User: What surface does this antibody Fv cover on its target, the curli production assembly/transport component CsgE from Caballeronia?

Target: MENSFVHKGFTVSMNAVRNDADPERVRFDVTVAIEDISTGQFLLNETRPAEAQDKEQMTAERALNLSAREARNLIDGGHTA

Starting design: VH: QVQLVQSGAEVKKPGSSVKVSCKASGGSISFQIISWVRQAPGQGLEWMGWIIPFYGKTNYAQKFQGRVIITADESSNTAYMELNSLKSEDTAVYYCAKNGPRDDDDEDSPLLLQLAIWGQGTMVTVSS VL: DIVLTQTPLSLPVSLGDQASISCRSSQSLLTSNGNNALHWYLQKPGQSPKLLIYKASTRFSGVPDRFSGSGSGTDFTLKISRVEAEDLGVYFCSQALRNYIITFGAGTKLELK

Here is the predicted structure of the unmutated complex.
Amino acid sequence: MENSFVHKGFTVSMNAVRNDADPERVRFDVTVAIEDISTGQFLLNETRPAEAQDKEQMTAERALNLSAREARNLIDGGHTA
Amino acid sequence: QVQLVQSGAEVKKPGSSVKVSCKASGGSISFQIISWVRQAPGQGLEWMGWIIPFYGKTNYAQKFQGRVIITADESSNTAYMELNSLKSEDTAVYYCAKNGPRDDDDEDSPLLLQLAIWGQGTMVTVSS
Amino acid sequence: DIVLTQTPLSLPVSLGDQASISCRSSQSLLTSNGNNALHWYLQKPGQSPKLLIYKASTRFSGVPDRFSGSGSGTDFTLKISRVEAEDLGVYFCSQALRNYIITFGAGTKLELK
């Protein structure tokens, strides 16, 4: 499952792929690419597991939504109290 | 506001290692870019590398690649810089610094790594 | 790496003088959206560096308006309209345009004649 958006001068592109390595858990690996539109440089282009801090089971849609929030947080960096 | 407080001065022998801490208060470092910059006595500023704590993503200056390890502990809100195989020319003040805030309505203002918040510095002296 | 060359390395002044400090980049720092990725810092004696100006011309919070930055592409200037005693110290330019690698100029020491 893929999603992309523009946030404050960055293109954020995400791809969530199901990881079946643990048959007891549904997990997703999310590739997150954050590209500065003005320079064409990648701040981030990494694959990492989508991790829930609660007991809910992970879905592709939830993995993308969490990763999107994390990416916005990084890009917003100086506005967190 | 965010404040960065570093560990105390250290005296080291050549060939040893040093690990300097940088504890943040007033805000989380998880989604910040934390840089390490050093300054030898009477000299200019030299960037060593940075970390994005949440992602564990690091970027190192080529000069320090293989000798520097930058880490972070989100639970203690602390970044670390470890420099290995110390030489006398590594005698310097070591600073941590955090990227500045972005303007809320600047849609074309990328993270350009302006270093807005600096720690007080940590003197590391390497002598035999 | 992008090399930043600062001139002069030492700038003797009297209080009340106008001061001008140059930073030249080995590559253009102009981004496709018209921003210049060049920042200025002041390090006063015995202190950590402090951010003065980012994106070539934007004053950081709390910086007096006697400080101004200008320039584009490869040539940048920091001006102080009337030097005060608290302005003495070493001025550094910096950039991180390519691969988010930070480089600094060698510094310009603003000092009394």

Model: It covers a patch where strands meet a helix, with target L43, L44 and L74 forming a hydrophobic centre and K8, E46, R48 and E70 supplying charges around it. Numbering is sequential along each chain, with no antibody scheme.

Heavy-chain F31 lies against the helix, I52, F54 and Y55 cover the centre and its edge, and K57 forms a salt bridge with target E46. Light-chain Y100 rests along target Q41, F42 and L43. All structures and binding outcomes here are model predictions, so experiments might disagree.

User: What do heavy-chain F31Q, I33T and R102L do together?

Model: This mutant underperforms the starting design, our baseline, by a wide margin in silico, and has no reliable pose. In the baseline, heavy-chain F31 covers target E70, N73 and L74, heavy-chain I33 grazes L43 and L74, and heavy-chain R102 hydrogen-bonds to the target backbone at K8 and I75. Glutamine gives up the ring and a leucine side chain cannot make those bonds, so several losses could contribute.

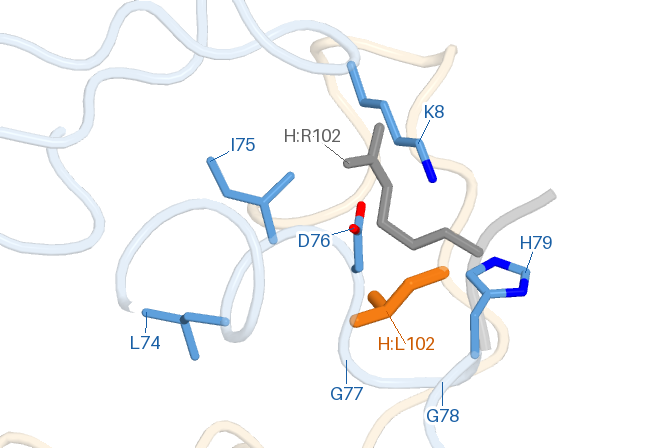
Heavy-chain R102L is overlaid on the baseline pose, with the old side chain gray, the new one orange and target residues, including K8 and I75, blue. Each close-up shows one of several predicted models, with close polar atoms joined by dashes; a bond that most other predictions lack is treated as absent in the text.

User: What about light-chain L97P, N99D and Y100R?

Model: The combination is predicted to be severely damaging. Originally, light-chain Y100 lies along target Q41 to L43, light-chain N99 bonds through its backbone to Q41, and light-chain L97 brushes T39 and Q41. The mutant cannot be placed with confidence. A charge beside hydrophobic residues, or a proline restricting the loop, might be responsible.

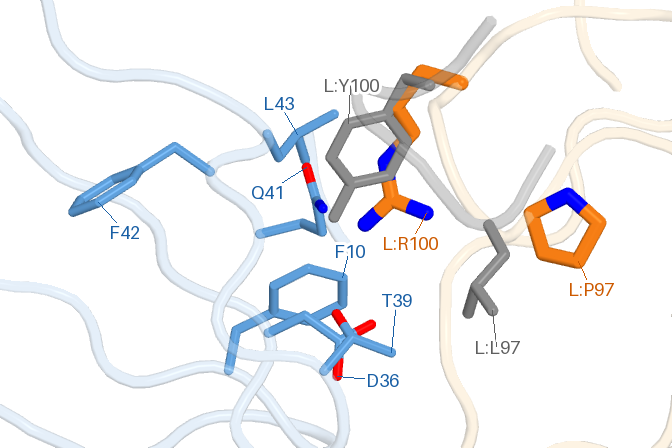
Light-chain Y100R and L97P appear with target T39, Q41, F42 and L43.

User: And heavy-chain P53A with Y55F?

Model: That pair is far less likely to bind, by the model. Heavy-chain Y55 sits against target L44, R48 and L74, while heavy-chain P53 has no lasting contact. No dependable pose emerges, and the missing hydroxyl cannot be separated from a possible loosening of CDR-H2 without its proline.

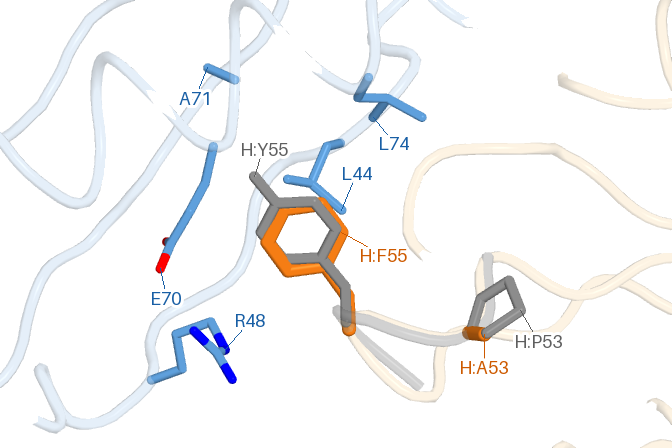
Heavy-chain Y55F and P53A are overlaid on the baseline pose near target L44, R48 and L74.

User: How do heavy-chain I33R and L111G fare?

Model: They are far inferior by the score. Where isoleucine only grazes target L43 and L74, arginine hydrogen-bonds to the L43 backbone, but heavy-chain R102 loses its packing against target I75. Heavy-chain position 111 has no steady contact either way. The new bond may not repay the cost of a charge among leucines or a floppier CDR-H3.

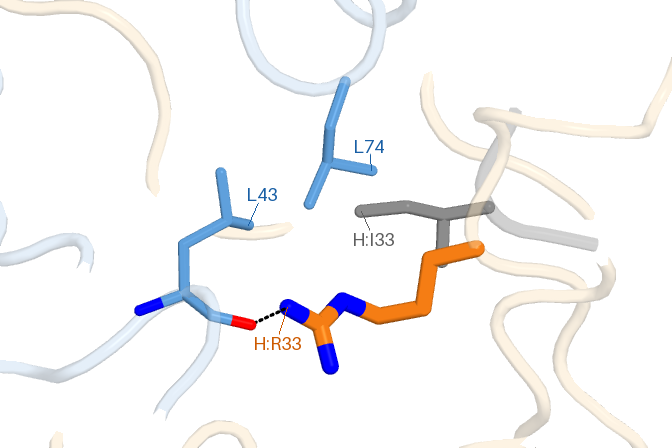
Heavy-chain I33R is shown beside target L43 and L74.

User: What happens with heavy-chain F31W, F54L and P110A?

Model: The mutant greatly underperforms in silico, and its placement is uncertain. In the baseline, heavy-chain F31 meets the target helix, heavy-chain F54 leans on target R48 and E70, and heavy-chain P110 skims target D36. Tryptophan may crowd the helix, and leucine lacks a flat face to lay against arginine, but neither effect is isolated.

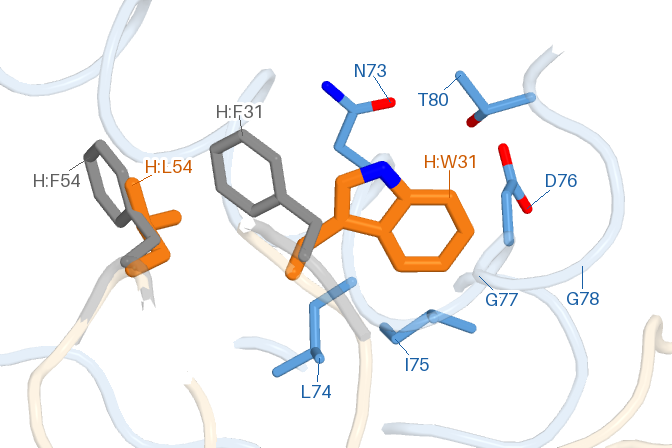
Heavy-chain F31W and F54L are overlaid on the baseline pose, with target N73, L74 and G77 in view.

User: What does heavy-chain G100A do alone?

Model: It is predicted to be advantageous, and this mutant becomes the baseline. Neither glycine nor alanine here holds a contact with the target, so contacts do not explain the gain. Alanine restricts backbone freedom and might steady CDR-H3.

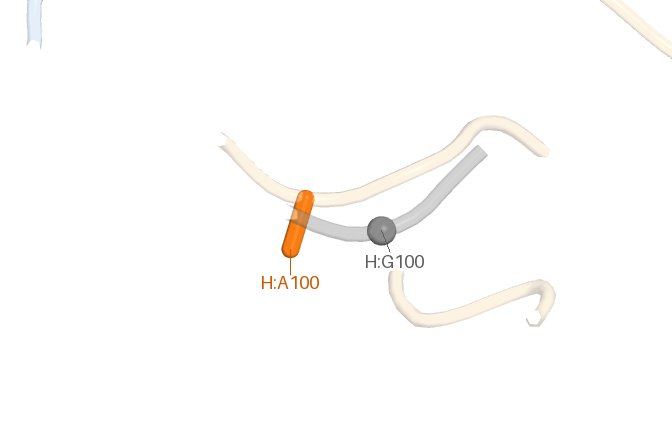
Heavy-chain G100A is shown with no target residue near enough to draw.

User: On that baseline, what about heavy-chain Y55I?

Model: Binding becomes much less likely, by the model. Isoleucine keeps target L44 and R48 but no longer reaches L74. The pose moves, separating heavy-chain F31 from target L74 and heavy-chain F54 from target R48. This suggests that a short, branched side chain cannot fill the space between strand and helix.

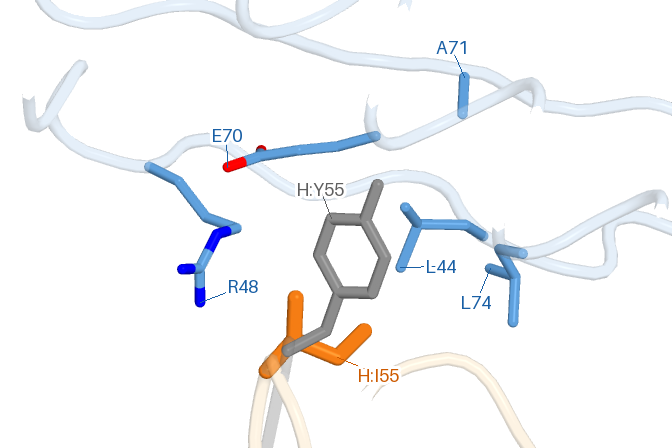
Heavy-chain Y55I appears among target L44, R48, E70 and L74.

User: And heavy-chain D104F with D108N?

Model: By the score, the pair is far inferior. Both aspartates lightly touch target K8, and heavy-chain D104 also brushes target A81. The mutant has no trustworthy pose. Removing negative charge near the lysine could matter, as could exposing a phenylalanine on a polar loop.

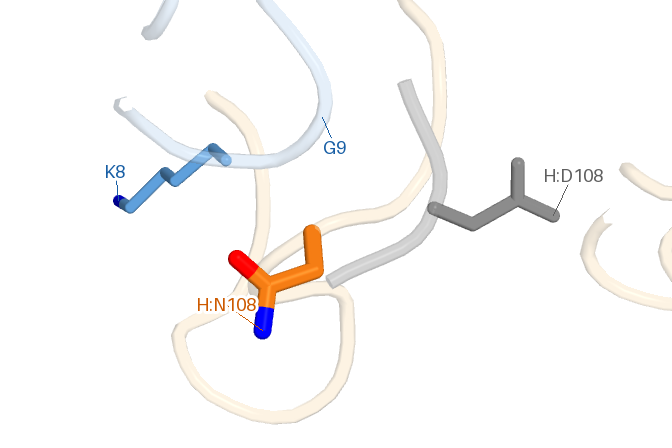
Heavy-chain D108N is drawn with target K8 and G9.

User: What about heavy-chain D108S with light-chain Y100P?

Model: These mutations are predicted to be very damaging. Proline gives up the tyrosine's packing along target Q41 to L43, and the backbone bond from light-chain N99 to Q41 disappears. Serine loses a faint touch on target K8, while heavy-chain P101 gains contact with target H79. Losing the hold on the strand seems the likelier cause.

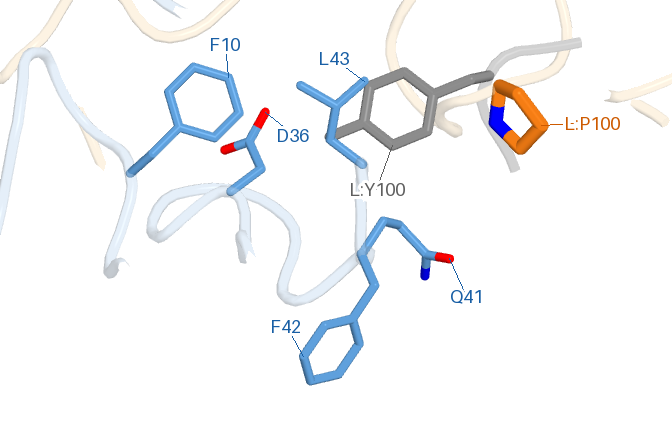
Light-chain Y100P is shown near target Q41, F42 and L43.

User: How do heavy-chain Q32F and light-chain Y100F fare?

Model: The mutant outperforms the baseline in silico, so both mutations carry forward. Heavy-chain F32 trades a hydrogen bond to the target G77 backbone for packing against G78, and heavy-chain K98 now bonds to G77. Light-chain F100 keeps target Q41 to L43 and adds F10, a largely nonpolar setting that may suit a plain ring. Heavy-chain I33 also settles against target L74, while light-chain L97 loses its packing with target T39. Either mutation could supply the benefit.

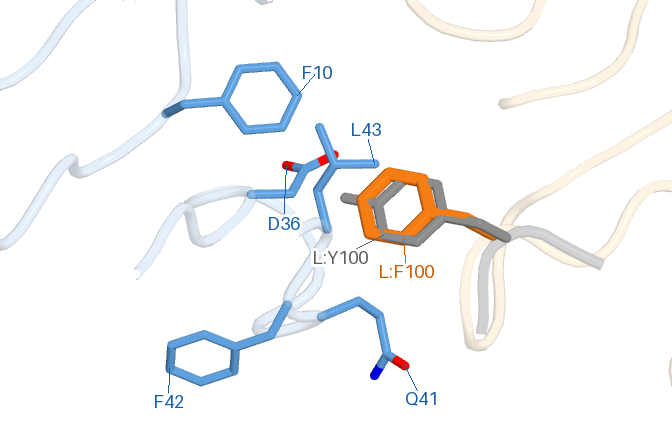
Light-chain Y100F appears with target F10, Q41, F42 and L43.

User: What follows from heavy-chain I33L and Y55M?

Model: The result is inferior by the score. Leucine only grazes target L43 and L74, and methionine keeps target L44 and R48 but exchanges L74 for E46. Heavy-chain F31 also loses target L74, and heavy-chain E107 loses its backbone bond to target G9. Heavy-chain F54 switches from target R48 to L74 and light-chain L97 regains target T39, apparently without making up the difference.

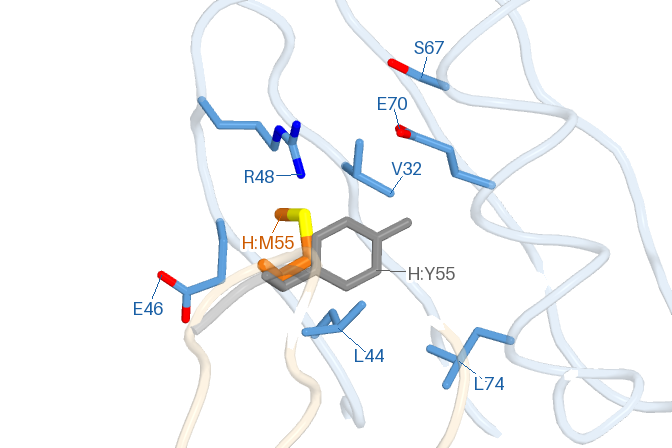
Heavy-chain Y55M is drawn among target L44, E46, R48 and L74.

User: And heavy-chain Y55V, E107S and P110Q?

Model: This mutant is far less likely to bind, by the model, and no convincing pose appears. Valine is probably too short to span target L44, R48 and L74 as tyrosine does. Replacing heavy-chain E107, whose backbone pairs with target G9, or heavy-chain P110, which has no steady contact, could also reshape CDR-H3.

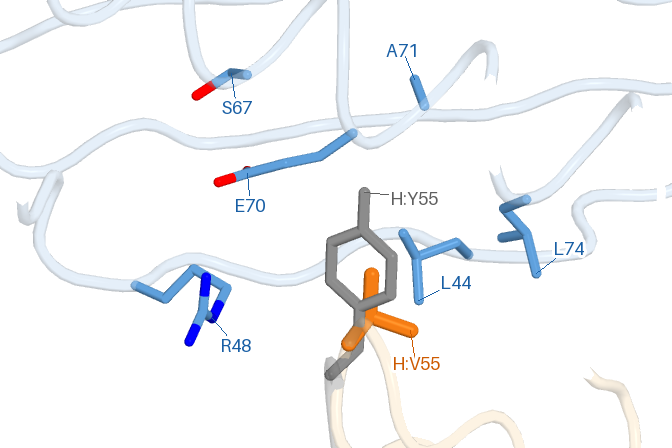
Heavy-chain Y55V is overlaid on the baseline pose beside target L44, R48 and L74.

User: What does heavy-chain G26N do?

Model: It is predicted to be tolerated, with essentially no change, and the baseline keeps its glycine. Either residue merely brushes target T80. The backbone bond between heavy-chain E107 and target G9 disappears, which suggests that this bond is dispensable.

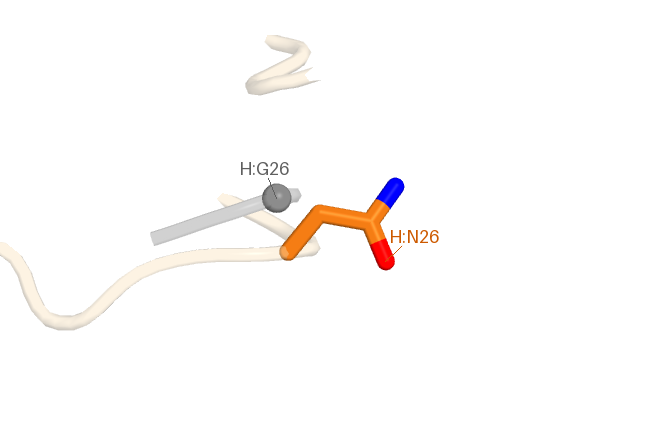
Heavy-chain G26N is shown with no target residue within drawing range.

User: What about heavy-chain R102Y?

Model: It underperforms heavily in silico. In this baseline, the arginine lies against target K8, I75 and D76 and pairs backbone to backbone with D76. Tyrosine retains only K8. The binder shifts, pulling heavy-chain F32 off target G78 and heavy-chain L112 off target L43, and breaking the bond to target G9. A rigid ring probably cannot follow the path of the long, flexible arginine.

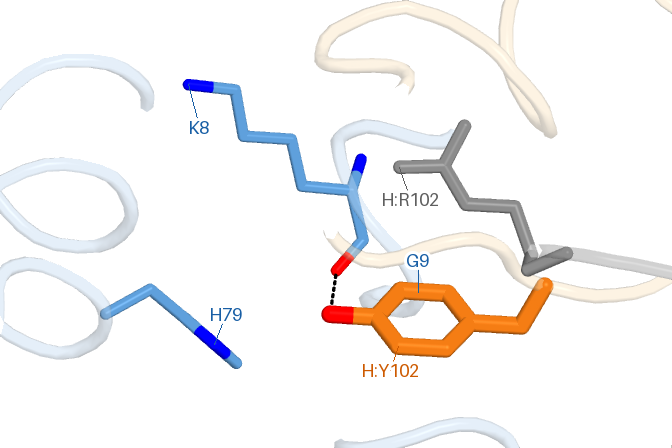
Heavy-chain R102Y appears near target K8, G9 and H79, with the old binder overlaid on the new pose.

User: How about heavy-chain F32H with I33D?

Model: The prediction is that they are highly damaging. In the baseline, heavy-chain F32 rests on target G78 and heavy-chain I33 on target L74, whereas the mutant's pose is unresolved. A carboxylate beside leucine is a plausible penalty, though the more polar histidine may contribute.

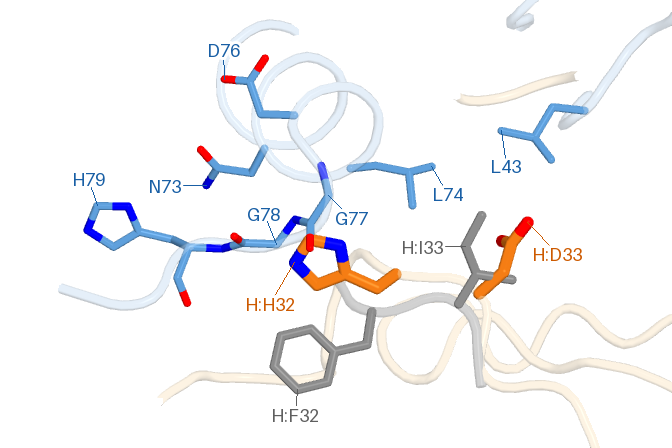
Heavy-chain F32H and I33D are overlaid on the baseline pose near target L43, L74 and G78.

User: And heavy-chain L112I with light-chain S32T and F100Y?

Model: By the model, binding is much less likely, with no reliable placement. Heavy-chain L112 normally fits against target F10, L43 and I75, and light-chain S32 against target S38. Light-chain F100Y restores a residue that earlier baselines accommodate along target Q41 to L43, so it may not be the whole cause. Isoleucine and threonine both branch close to the backbone, which could upset a snug fit.

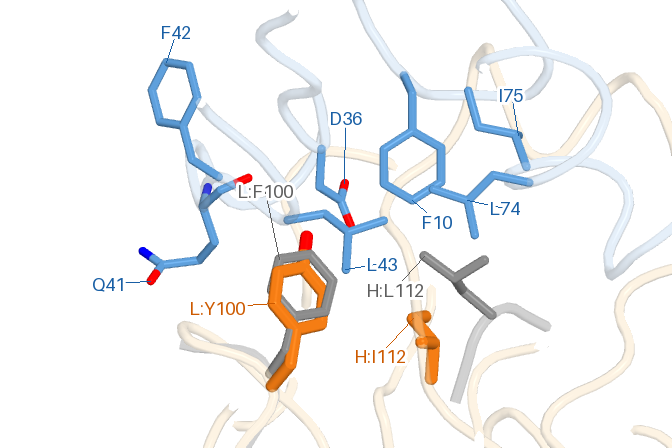
Light-chain F100Y and heavy-chain L112I are overlaid on the baseline pose with target F10, L43 and I75.

User: What do heavy-chain Y55W, D108N and Q114E do?

Model: This mutant is superior by the score and becomes the baseline. Tryptophan keeps target L44, R48 and L74 and extends to V32, E46 and E70, while heavy-chain K57 gains packing against E46. Heavy-chain positions 108 and 114 have no steady contact before or after. The broad indole bridging strands and helix is the most visible explanation, although it is not tested alone.

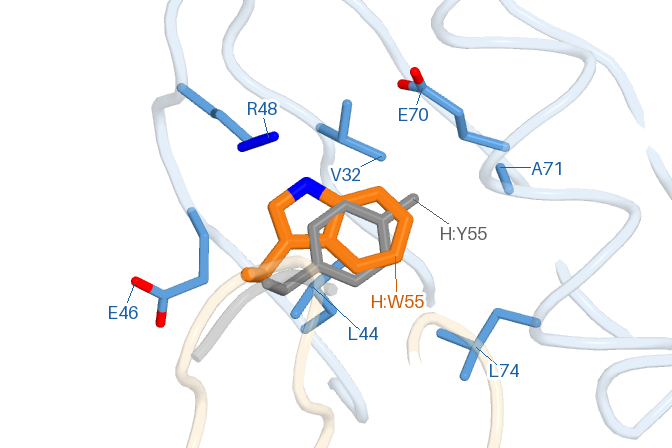
Heavy-chain Y55W is shown among target V32, L44, E46, R48, E70 and L74.

User: What about heavy-chain P110H?

Model: It performs about the same in silico and is not carried forward. Neither proline nor histidine engages the target steadily here. Light-chain N99 gains a hydrogen bond to target Q41, with no evident benefit.

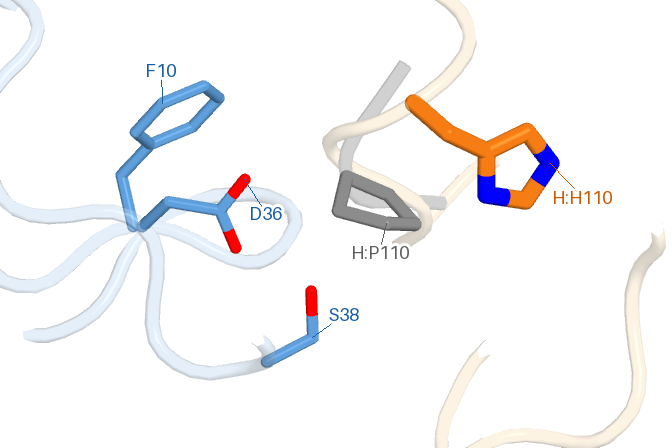
Heavy-chain P110H is drawn with target F10, D36 and S38.

User: Which design comes out best overall?

Model: It is the one carrying heavy-chain Q32F, Y55W, G100A, D108N and Q114E with light-chain Y100F. It far outperforms the starting design in silico, and its interface is predicted with confidence.

Final design: VH: QVQLVQSGAEVKKPGSSVKVSCKASGGSISFFIISWVRQAPGQGLEWMGWIIPFWGKTNYAQKFQGRVIITADESSNTAYMELNSLKSEDTAVYYCAKNAPRDDDDENSPLLLELAIWGQGTMVTVSS VL: DIVLTQTPLSLPVSLGDQASISCRSSQSLLTSNGNNALHWYLQKPGQSPKLLIYKASTRFSGVPDRFSGSGSGTDFTLKISRVEAEDLGVYFCSQALRNFIITFGAGTKLELK

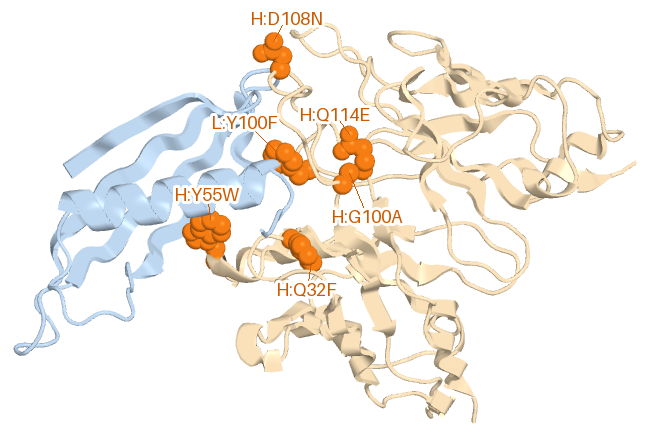
The whole final complex shows the target in pale blue and the binder in pale orange, with side chains that differ from the start as orange spheres.

User: What does this target want from a binder?

Model: The predictions favor hydrophobic cover over target L43, L44 and L74, supplied by heavy-chain F31, I33, W50, I52, W55 and L112, with heavy-chain F54 alongside. Heavy-chain position 55 does best with a large ring that reaches from strand to helix, as tryptophan or tyrosine does. Phenylalanine there fares poorly, though it appears only with another mutation. Light-chain position 100 suits an aromatic ring along target Q41 to L43, and phenylalanine there is favored together with heavy-chain F32.

Around that centre, the favored design keeps heavy-chain R102 against target K8, I75 and D76, with salt bridges from heavy-chain K57 to target E46 and from heavy-chain D104 to target K8. Alanine is preferred to glycine at heavy-chain position 100, despite making no steady contact.

The predictions argue most directly against isoleucine at heavy-chain position 55 and tyrosine at 102. Less certainly, because the mutations come in groups, they also discourage other aliphatic residues at heavy-chain position 55, polar or charged residues at heavy-chain position 33, and removing the ring from light-chain position 100.